The starting design was a 117-residue nanobody (VHH) modelled against a bacterial rubredoxin-like domain-containing protein.

Target sequence: MKALNLIGYGLYVITCNDGKKDNACIVNTVCQQTGKPRLVSVTINKANYTHDVVLETGKLNVNFLSEEAPFRVFKDFGFRSGRDVNKFEGKAVVRSKNGLVVLPLYINAYLSLEVKQSLDLGTHTVFLCEVTADQVFSSVPSMTYAYYHEYVKPGAPKAIPVSAAISGEAPKAASEPAAAEGKPESGAAASSAPAKKKGYVCTICGYVYEGDSLPADFVCPLCKHGAEDFVPIV

Starting nanobody: QVQLVESGGGLVQAGGSLRLSCAASGIIVSEANMAWYRQDPGKQRALVARIFSFGAPAYDDSVKGRFTISRDNAKNTVHLQMNSLKPEDTAVYYCNAFDKATLKSYWGQGTQVTVSS

Modelled complex:
């Protein structure tokens, strides 16, 4: 077992606007760095259009996904390129004071951020940001990467506890169970994928790659696992 | 002592309409984040609609175009107008208020909506 897989992450939707359209992507790389000044880092893959927009505009919102978020939120914001698609077309939007989208559902909070510095890591950029606004919207617990794997992704091994998710109490999500030892993750996750087109689903996180062939060097944008962890959707 | 009291549930034929009301006391609906949830037996409550104190309402895709959340600030009441009802809409519907100052949520008792085919 690789120690890197034990790093705890949240799950967030970054929203931005290029001057013409709103865009978003899912990241797990949001971390508070200091309390005074209130600095937050966000790391975005250079391949995402969101990266280019944030680099140029210097502003973004972080939308904190809550445990209420259904899998389709991850399909809508995690699996499609924003260069060619308006991910918000036909959707009602709410905007923070900086003019950027705040997701109206399935979040418990947002931050508005202004980029102060950036660090180029080759494949990714770390944006070091000052917090310019924040608001909490509900007491539903924040979505963690572990919760997503345990309860939300296609083929997740556990049903969501009824009382915990609605009451805002954290589910009794254990630390990562030994579910991976000697047993492959169930391919049952593939049955919830879009019925119309072939694709590949990440057996680790449930991310769906929509293409006829999976590149050998592909890395899942949600979980960072390689192409070897993907299986075809039937 | 915050109280939310739902009313307006009942039995209705598919294609019909119902209007749910949530009368609030101890919290001001125009200053809270108000929502409607629904719960099928054995499942978690699911968010149906939300209206923020500062913004436009938002709807889960399963009800968009059929349901409307609104506030009546003078009566301190939130409504859910449910049109074109389907058997899948059968559930207990709950009013939720989130107090942004205390970070606490409050729930009503729920009202049963049953849509017969």
């Amino acid at each position: 077992m690789k120690a890197l897989n034990l790093i705890g992450y949240g799950l967030y939707v970054i929203t931005c606007n290029d001057g013409k359209k709103d865009n978003a992507c899912i990241v797990n790389t949001v971390c508070q760095q200091t309390g005074k000044p209130r600095l937050v880092s966000v790391t975005i893959n250079k391949a995402n259009y969101t990266h280019d927009v944030v680099l140029e505009t210097g502003k973004l919102n972080v939308n904190f996904l809550s445990e209420e978020a259904p899998f389709r939120v991850f399909k809508d914001f995690g699996f499609r390129s924003g260069r060619d698609v308006n991910k918000f077309e036909g959707k009602a939007v709410v905007r923070s004071k900086n003019g950027l989208v705040v997701l109206p559902l399935y979040i418990n909070a947002y931050l508005s951020l202004e980029v102060k510095q950036s660090l180029d890591l080759g494949t990714h950029t770390v944006f070091l940001c000052e917090v310019t606004a924040d608001q909490v919207f509900s007491s539903v617990p924040s979505m963690t990467y572990a919760y997503y794997h345990e309860y939300v992704k296609p083929g997740a091994p556990k049903a969501i506890p009824v009382s915990a998710a609605i009451s805002g109490e954290a589910p009794k999500a254990a630390s990562e169970p030994a579910a991976a030892e000697g047993k492959p993750e169930s391919g049952a996750a593939a049955s919830s994928a879009p019925a119309k087109k072939k694709g590949y689903v990440c057996t680790i996180c449930g991310y769906v790659y929509e293409g006829d062939s999976l590149p050998a060097d592909f890395v899942c944008p949600l979980c960072k696992h390689g192409a070897e962890d993907f299986v075809p959707i039937v | 002592q915050v109280q939310l009291v739902e009313s307006g549930g009942g039995l209705v034929q598919a294609g019909g309409s119902l209007r749910l009301s949530c009368a609030a006391s101890g919290i001001i609906v125009s200053e809270a984040n108000m929502a409607w949830y629904r719960q099928d037996p054995g499942k978690q409550r699911a968010l149906v609609a939300r209206i923020f104190s500062f913004g436009a309402p938002a709807y889960d895709d399963s009800v968009k175009g059929r349901f409307t959340i609104s506030r009546d600030n003078a009566k301190n009441t939130v409504h859910l107008q449910m049109n074109s009802l389907k058997p899948e809409d059968t559930a207990v519907y709950y009013c939720n208020a989130f107090d942004k100052a205390t970070l606490k949520s409050y729930w009503g008792q729920g009202t049963q909506v049953t849509v017969s085919s």

Numbering is sequential along each chain, not by an antibody scheme. All structures and outcomes here were computed, and no affinity was measured.

The nanobody sat mainly against target loops. Its CDR2 covered target Val94, Pro104, Leu105 and Phe137, CDR1 reached the Phe137 backbone, and CDR3 lay along target Val136 to Ser139. The framework also took part: Tyr37 hydrogen-bonded to target Glu68, Leu47 rested on target Leu105 and Tyr106, and Asp60 paired with target Arg72.

Each mutant was built on and compared with the reference, meaning the best design up to that point. All changes are in the binder.

## Mutant 1

The change p.Phe52Leu replaced a CDR2 ring that lay against target Pro104 and Phe137. The thing to know about it is that it strengthened the predicted interaction, and it was carried forward. Leucine kept the Phe137 contact and gave up Pro104, while binder Arg50 settled against target Leu105. A smaller hydrophobic side chain may have fitted this space more easily.

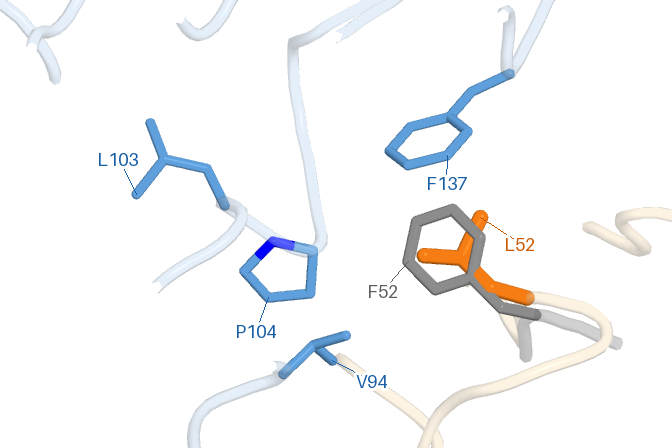
The p.Phe52Leu site near target Val94, Pro104 and Phe137, with the old side chain gray, the new one orange and target residues blue. Each close-up shows one of several predicted models, with close polar atoms joined by dashes; the text goes by what most predictions agree on, which may be fewer bonds.

## Mutant 2

In p.Ala56Gly/p.Leu103Gln, the CDR2 alanine had grazed target Val94 and the CDR3 leucine had rested on target Val136. With both changes, predicted affinity rose, and this became the reference. The new residues kept those contacts, while binder Leu52 reached target Pro104 and Arg50 left target Leu105. Glycine may have eased the loop, or glutamine may have suited a partly exposed site, but neither was tested alone.

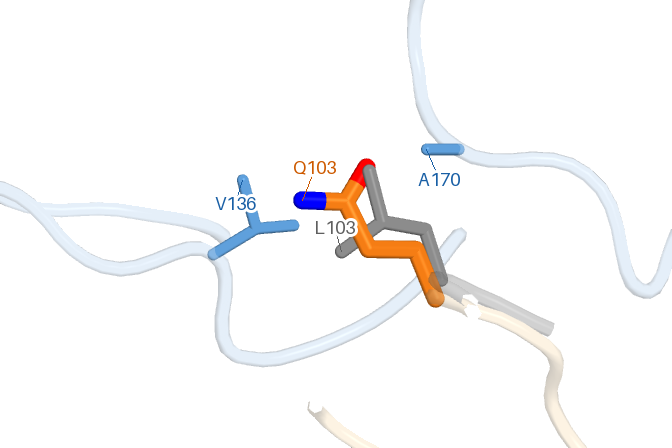
The p.Leu103Gln site with target Val136 and Ala170.

## Mutant 3

The change p.Pro57Thr removed a CDR2 proline with no steady target contact. The predicted consequence was weakened binding. Threonine brushed target Val94 and Pro104, and binder Lys100 gained a hydrogen bond to target Gln135. These additions do not explain the loss; proline's rigid ring may have helped shape the loop.

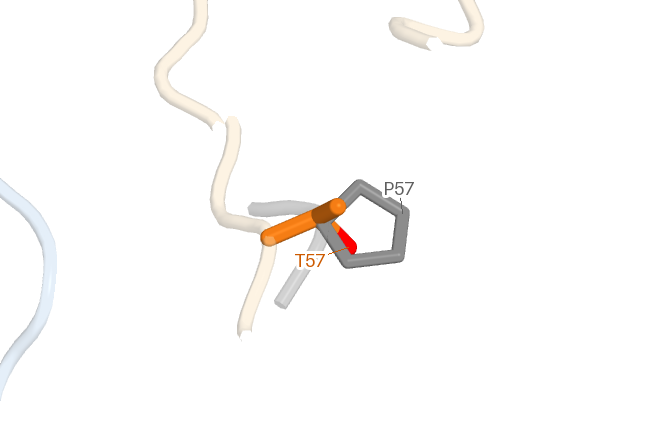
The p.Pro57Thr site, with no target residue close enough to draw.

## Mutant 4

The pair p.Asn33Asp/p.Gly56Asp altered a CDR1 asparagine hydrogen-bonded to the target Phe137 backbone and the glycine skimming target Val94. Together they weakened the modelled interaction. The pose shifted, Asp33 touched Phe137 without the hydrogen bond, and Asp56 still only skimmed Val94. Aspartate lacks asparagine's amide donor, and charge is costly beside nonpolar groups, so either change could have contributed.

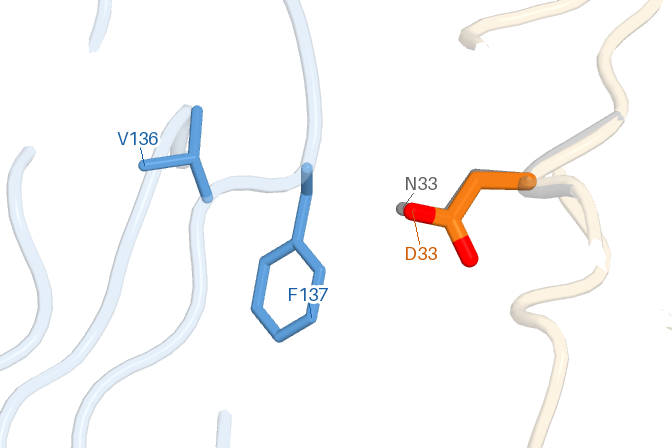
The p.Asn33Asp site by target Val136 and Phe137, with the old binder laid onto the new pose.

## Mutant 5

The change p.Phe98Pro replaced the CDR3 ring spanning target Val136, Phe137, Ser138 and Ser139. Predicted affinity fell steeply. Proline reached only Phe137, and binder Asn33 and Arg50 lost their hydrogen bonds to the target backbone, although new contacts formed elsewhere. The broad ring probably both covered this stretch and kept its neighbours in position.

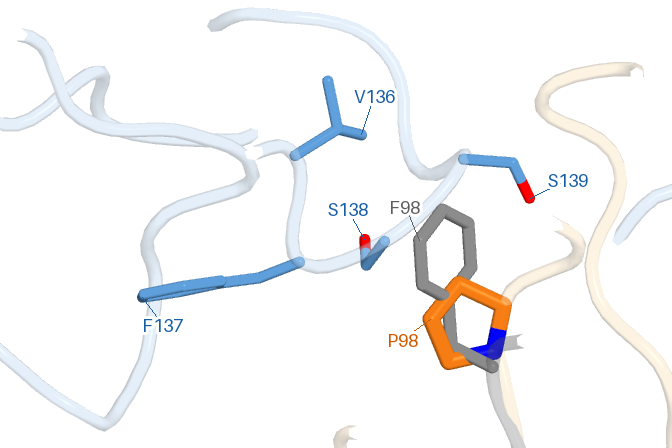
The p.Phe98Pro site along target Val136 to Ser139.

## Mutant 6

In p.Phe54Leu, the original CDR2 ring had contacted target Val94, Gln135 and Phe137. The predicted consequence was roughly preserved binding, and the reference stayed. Leucine held on to Val94 and Phe137 and traded Gln135 for target Val102. A sizeable nonpolar side chain apparently sufficed, aromatic or not.

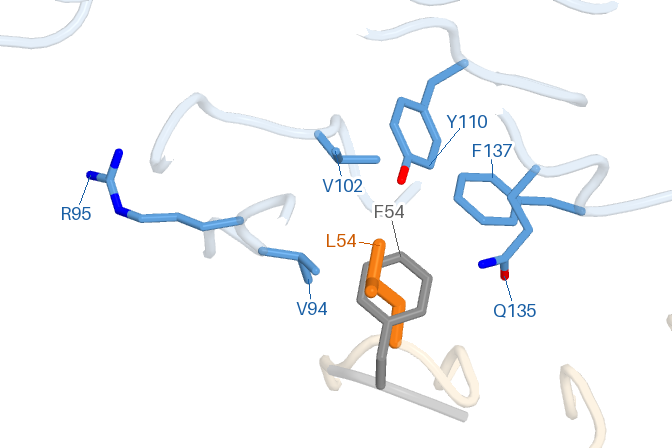
The p.Phe54Leu site among target Val94, Val102, Gln135 and Phe137.

## Mutant 7

The change p.Ser105Asn enlarged a CDR3 serine hydrogen-bonded to target Ser139. It left the predicted interaction weaker. Asparagine made a hydrogen bond to the same partner, so the contacts offer no explanation.

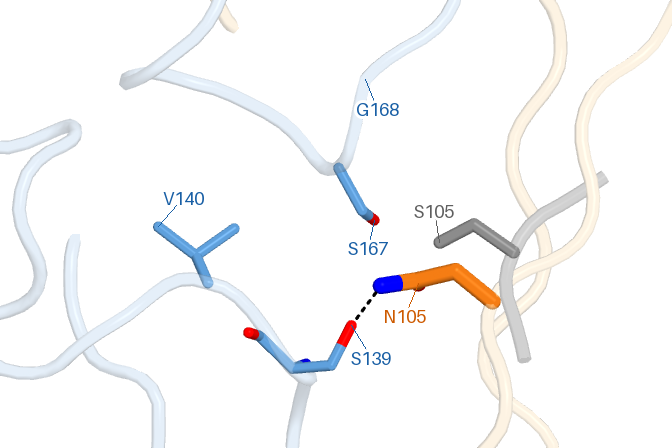
The p.Ser105Asn site near target Ser139 and Val140.

## Mutant 8

With p.Leu52Ser, a small polar residue replaced the leucine lying on target Pro104 and Phe137. Expected affinity dropped sharply. Serine made no steady contact, and the pose shifted, bringing binder Phe54 against target Val102 and Tyr110. Serine was probably too short and polar to fill the hydrophobic space.

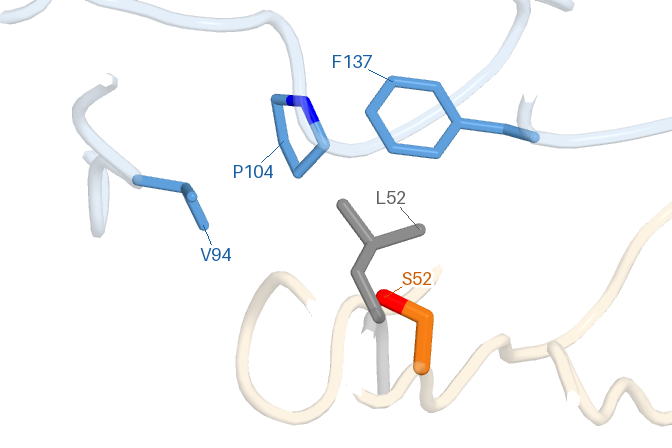
The p.Leu52Ser site facing target Val94, Pro104 and Phe137.

## Mutant 9

The change p.Asn33Gly removed the side chain at the position bonded to the target Phe137 backbone. The result was weaker predicted binding. Glycine had no steady contact, and binder Arg50 also lost its hydrogen bond to the target Ile107 backbone. Both replacements at position 33 forfeited the Phe137 bond, suggesting that the amide mattered.

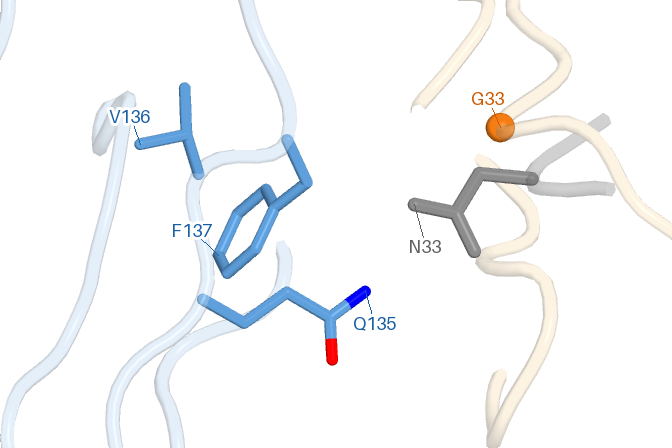
The p.Asn33Gly site beside target Gln135, Val136 and Phe137.

## Mutant 10

The pair p.Phe54Tyr/p.Gly56Ile changed the ring on target Val94, Gln135 and Phe137, along with the glycine at the edge of Val94. The modelled interaction weakened greatly. In a shifted pose, Tyr54 hydrogen-bonded to Gln135 but left Val94 and Phe137, while Ile56 met target Ala92. Lost hydrophobic contact was a plausible cause, though this mutant could not separate the two changes.

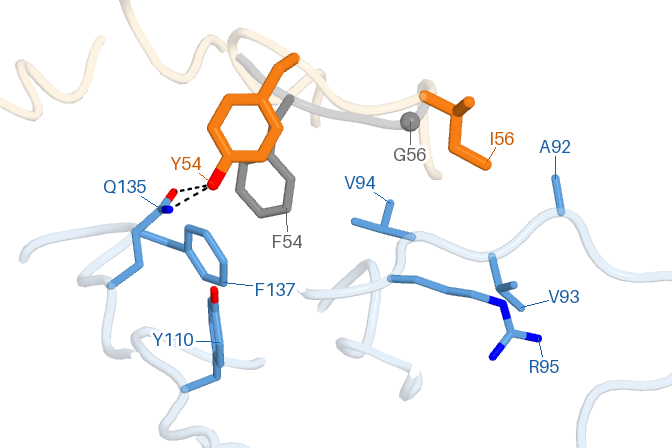
The p.Phe54Tyr/p.Gly56Ile sites near target Ala92, Val94, Gln135 and Phe137.

## Mutant 11

The change p.Phe54Ala cut that same ring, which bridged target Val94, Gln135 and Phe137, down to a methyl group. Predicted affinity fell a long way. Alanine made no steady contact, the pose moved, and binder Leu52 came off target Pro104. Since leucine had been tolerated, the likely deficit was nonpolar bulk.

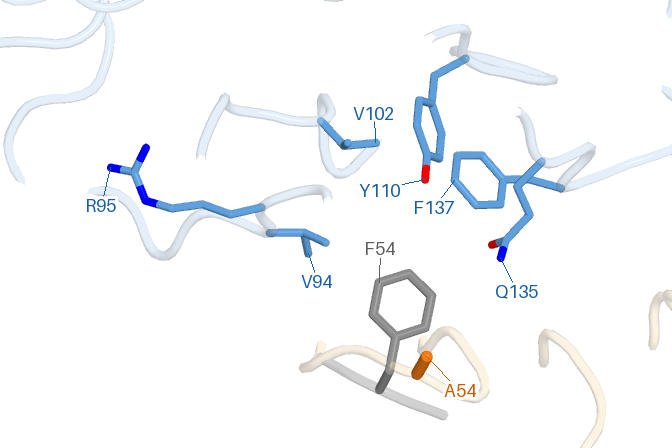
The p.Phe54Ala site with target Val94, Gln135 and Phe137.

## Mutant 12

In p.Arg50Leu/p.Phe98Glu, the CDR2 arginine had hydrogen-bonded to the target Ile107 backbone, and the phenylalanine had covered target Val136 to Ser139. The predicted consequence was much weaker binding. The complex could not be placed with confidence, so no new contacts could be trusted. Removing two anchors at once may have been too much.

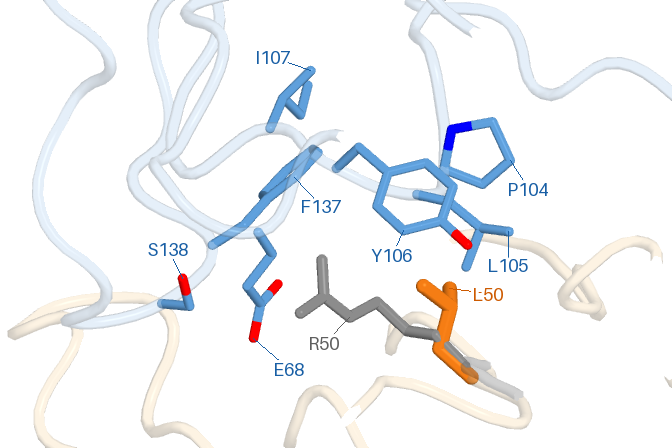
The p.Arg50Leu site near target Pro104, Ile107 and Phe137, with the mutant laid onto the earlier design's pose.

## Mutant 13

The change p.Ser53Gln lengthened a CDR2 serine in faint contact with target Gln135. It weakened the computed interaction. Glutamine found no steady partner, and binder Leu52 left target Pro104, although Arg50 and Lys100 gained contacts. The cause was unclear; the longer side chain may have disturbed the loop.

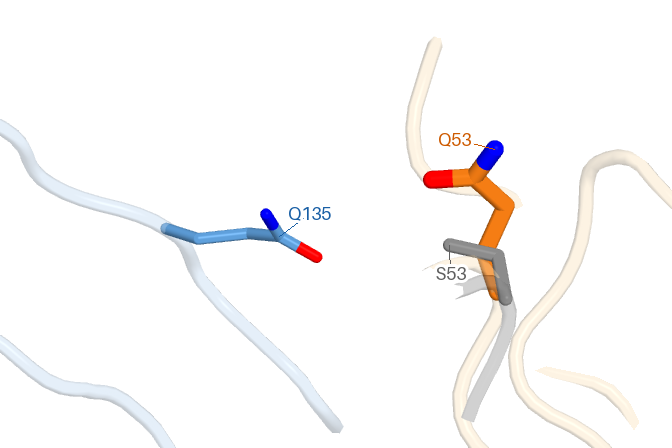
The p.Ser53Gln site beside target Gln135.

## Mutant 14

On its own, p.Phe54Tyr added a hydroxyl to the ring contacting target Val94, Gln135 and Phe137. Expected affinity fell sharply. Tyrosine hydrogen-bonded to Gln135 and kept Phe137, but lost Val94. The hydroxyl probably drew the ring off that nonpolar surface, and a large loss did not require the isoleucine of mutant 10.

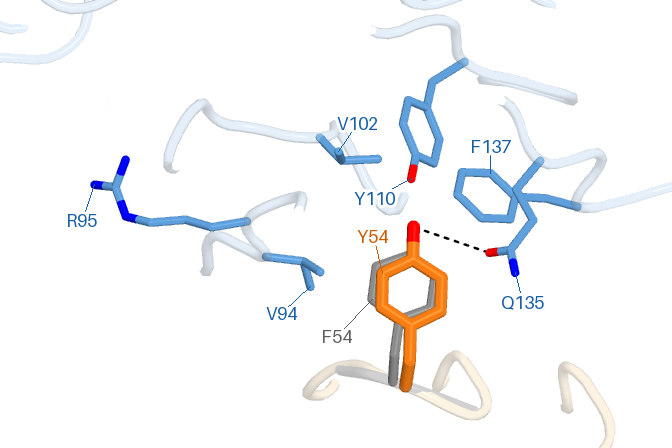
The p.Phe54Tyr site among target Val94, Tyr110, Gln135 and Phe137.

## Mutant 15

The change p.Tyr59Val shrank a CDR2 residue that only just reached target Leu105. The predicted consequence was strengthened binding, and this became the reference. Valine touched Leu105 just as lightly, but binder Arg50 now lay against target Leu105 and Phe137, and Leu52 moved from target Pro104 to Val94. The benefit was probably indirect, through the seating of CDR2.

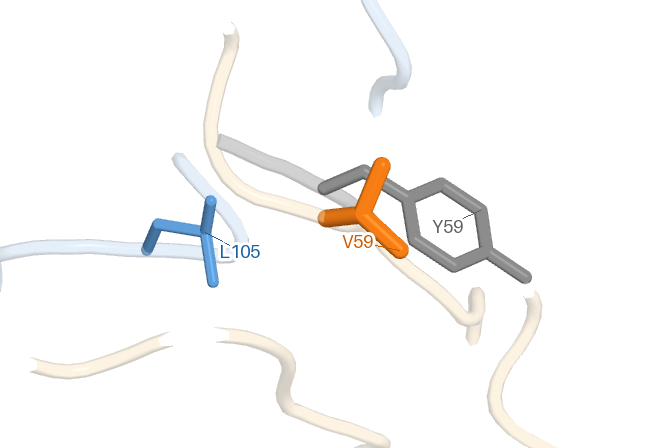
The p.Tyr59Val site next to target Leu105.

## Mutant 16

With p.Leu52Trp, a large ring replaced the leucine now resting on target Val94 and Phe137. The modelled interaction was weaker. Tryptophan contacted target Pro104, Ile107 and Phe137 and hydrogen-bonded to the target Leu103 backbone. However, binder Arg50 lost its bonds to the target Pro104 and Ile107 backbones and paired with target Glu68 instead. The ring seemed to crowd out its neighbour, consistent with leucine also outperforming phenylalanine.

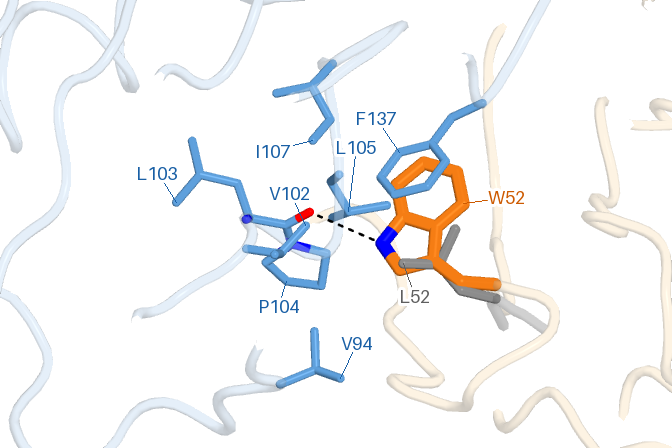
The p.Leu52Trp site with target Leu103, Pro104, Ile107 and Phe137.

## Mutant 17

Alone, p.Arg50Leu replaced the arginine that hydrogen-bonded to the target Pro104 and Ile107 backbones and lay against target Leu105 and Phe137. Predicted affinity fell. Leucine touched Pro104 and Leu105 without hydrogen bonding, and binder Asp61 lost its salt bridge to target Arg72. Nonpolar contact apparently could not replace arginine's donors. The milder loss than in mutant 12 hinted that Glu98 had contributed there, although the references differed.

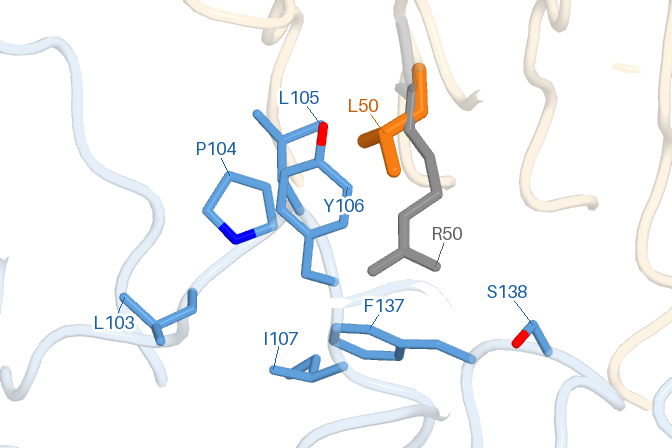
The p.Arg50Leu site with target Pro104, Leu105, Ile107 and Phe137.

## The final design and what the target favors

The best design overall was mutant 15, carrying p.Phe52Leu/p.Ala56Gly/p.Tyr59Val/p.Leu103Gln. Its interface was modelled with confidence, and its predicted binding was far better than that of the starting design.

Final nanobody: QVQLVESGGGLVQAGGSLRLSCAASGIIVSEANMAWYRQDPGKQRALVARILSFGGPAVDDSVKGRFTISRDNAKNTVHLQMNSLKPEDTAVYYCNAFDKATQKSYWGQGTQVTVSS

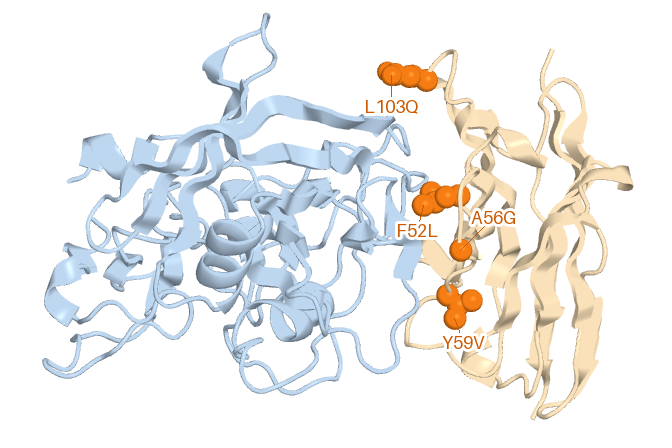
The whole final complex, with the target pale blue, the binder pale orange and the side chains that differ from the start as orange spheres.

The predictions favored nonpolar cover around target Phe137 and Val94: a medium-sized leucine at binder position 52, phenylalanine or leucine at 54, and phenylalanine at 98 along target Val136 to Ser139. They also favored hydrogen bonds to the target backbone, from binder Asn33 to Phe137 and from Arg50 to Pro104 and Ile107. At the margins, they preferred binder Ser53, Pro57, Val59 and Ser105, with Gly56 and Gln103 supported only as a pair. The framework contacts of Tyr37, Leu47, Asp60 and Asp61 were part of the final interface but were never varied.

The changes to avoid, on these predictions, were very small side chains at 52 or 54, tryptophan at 52, tyrosine at 54, proline at 98, and removal of the donors at 33 or 50. An added hydrogen bond did not help when it came at the cost of hydrophobic contact or a neighbour's bonds to the target backbone.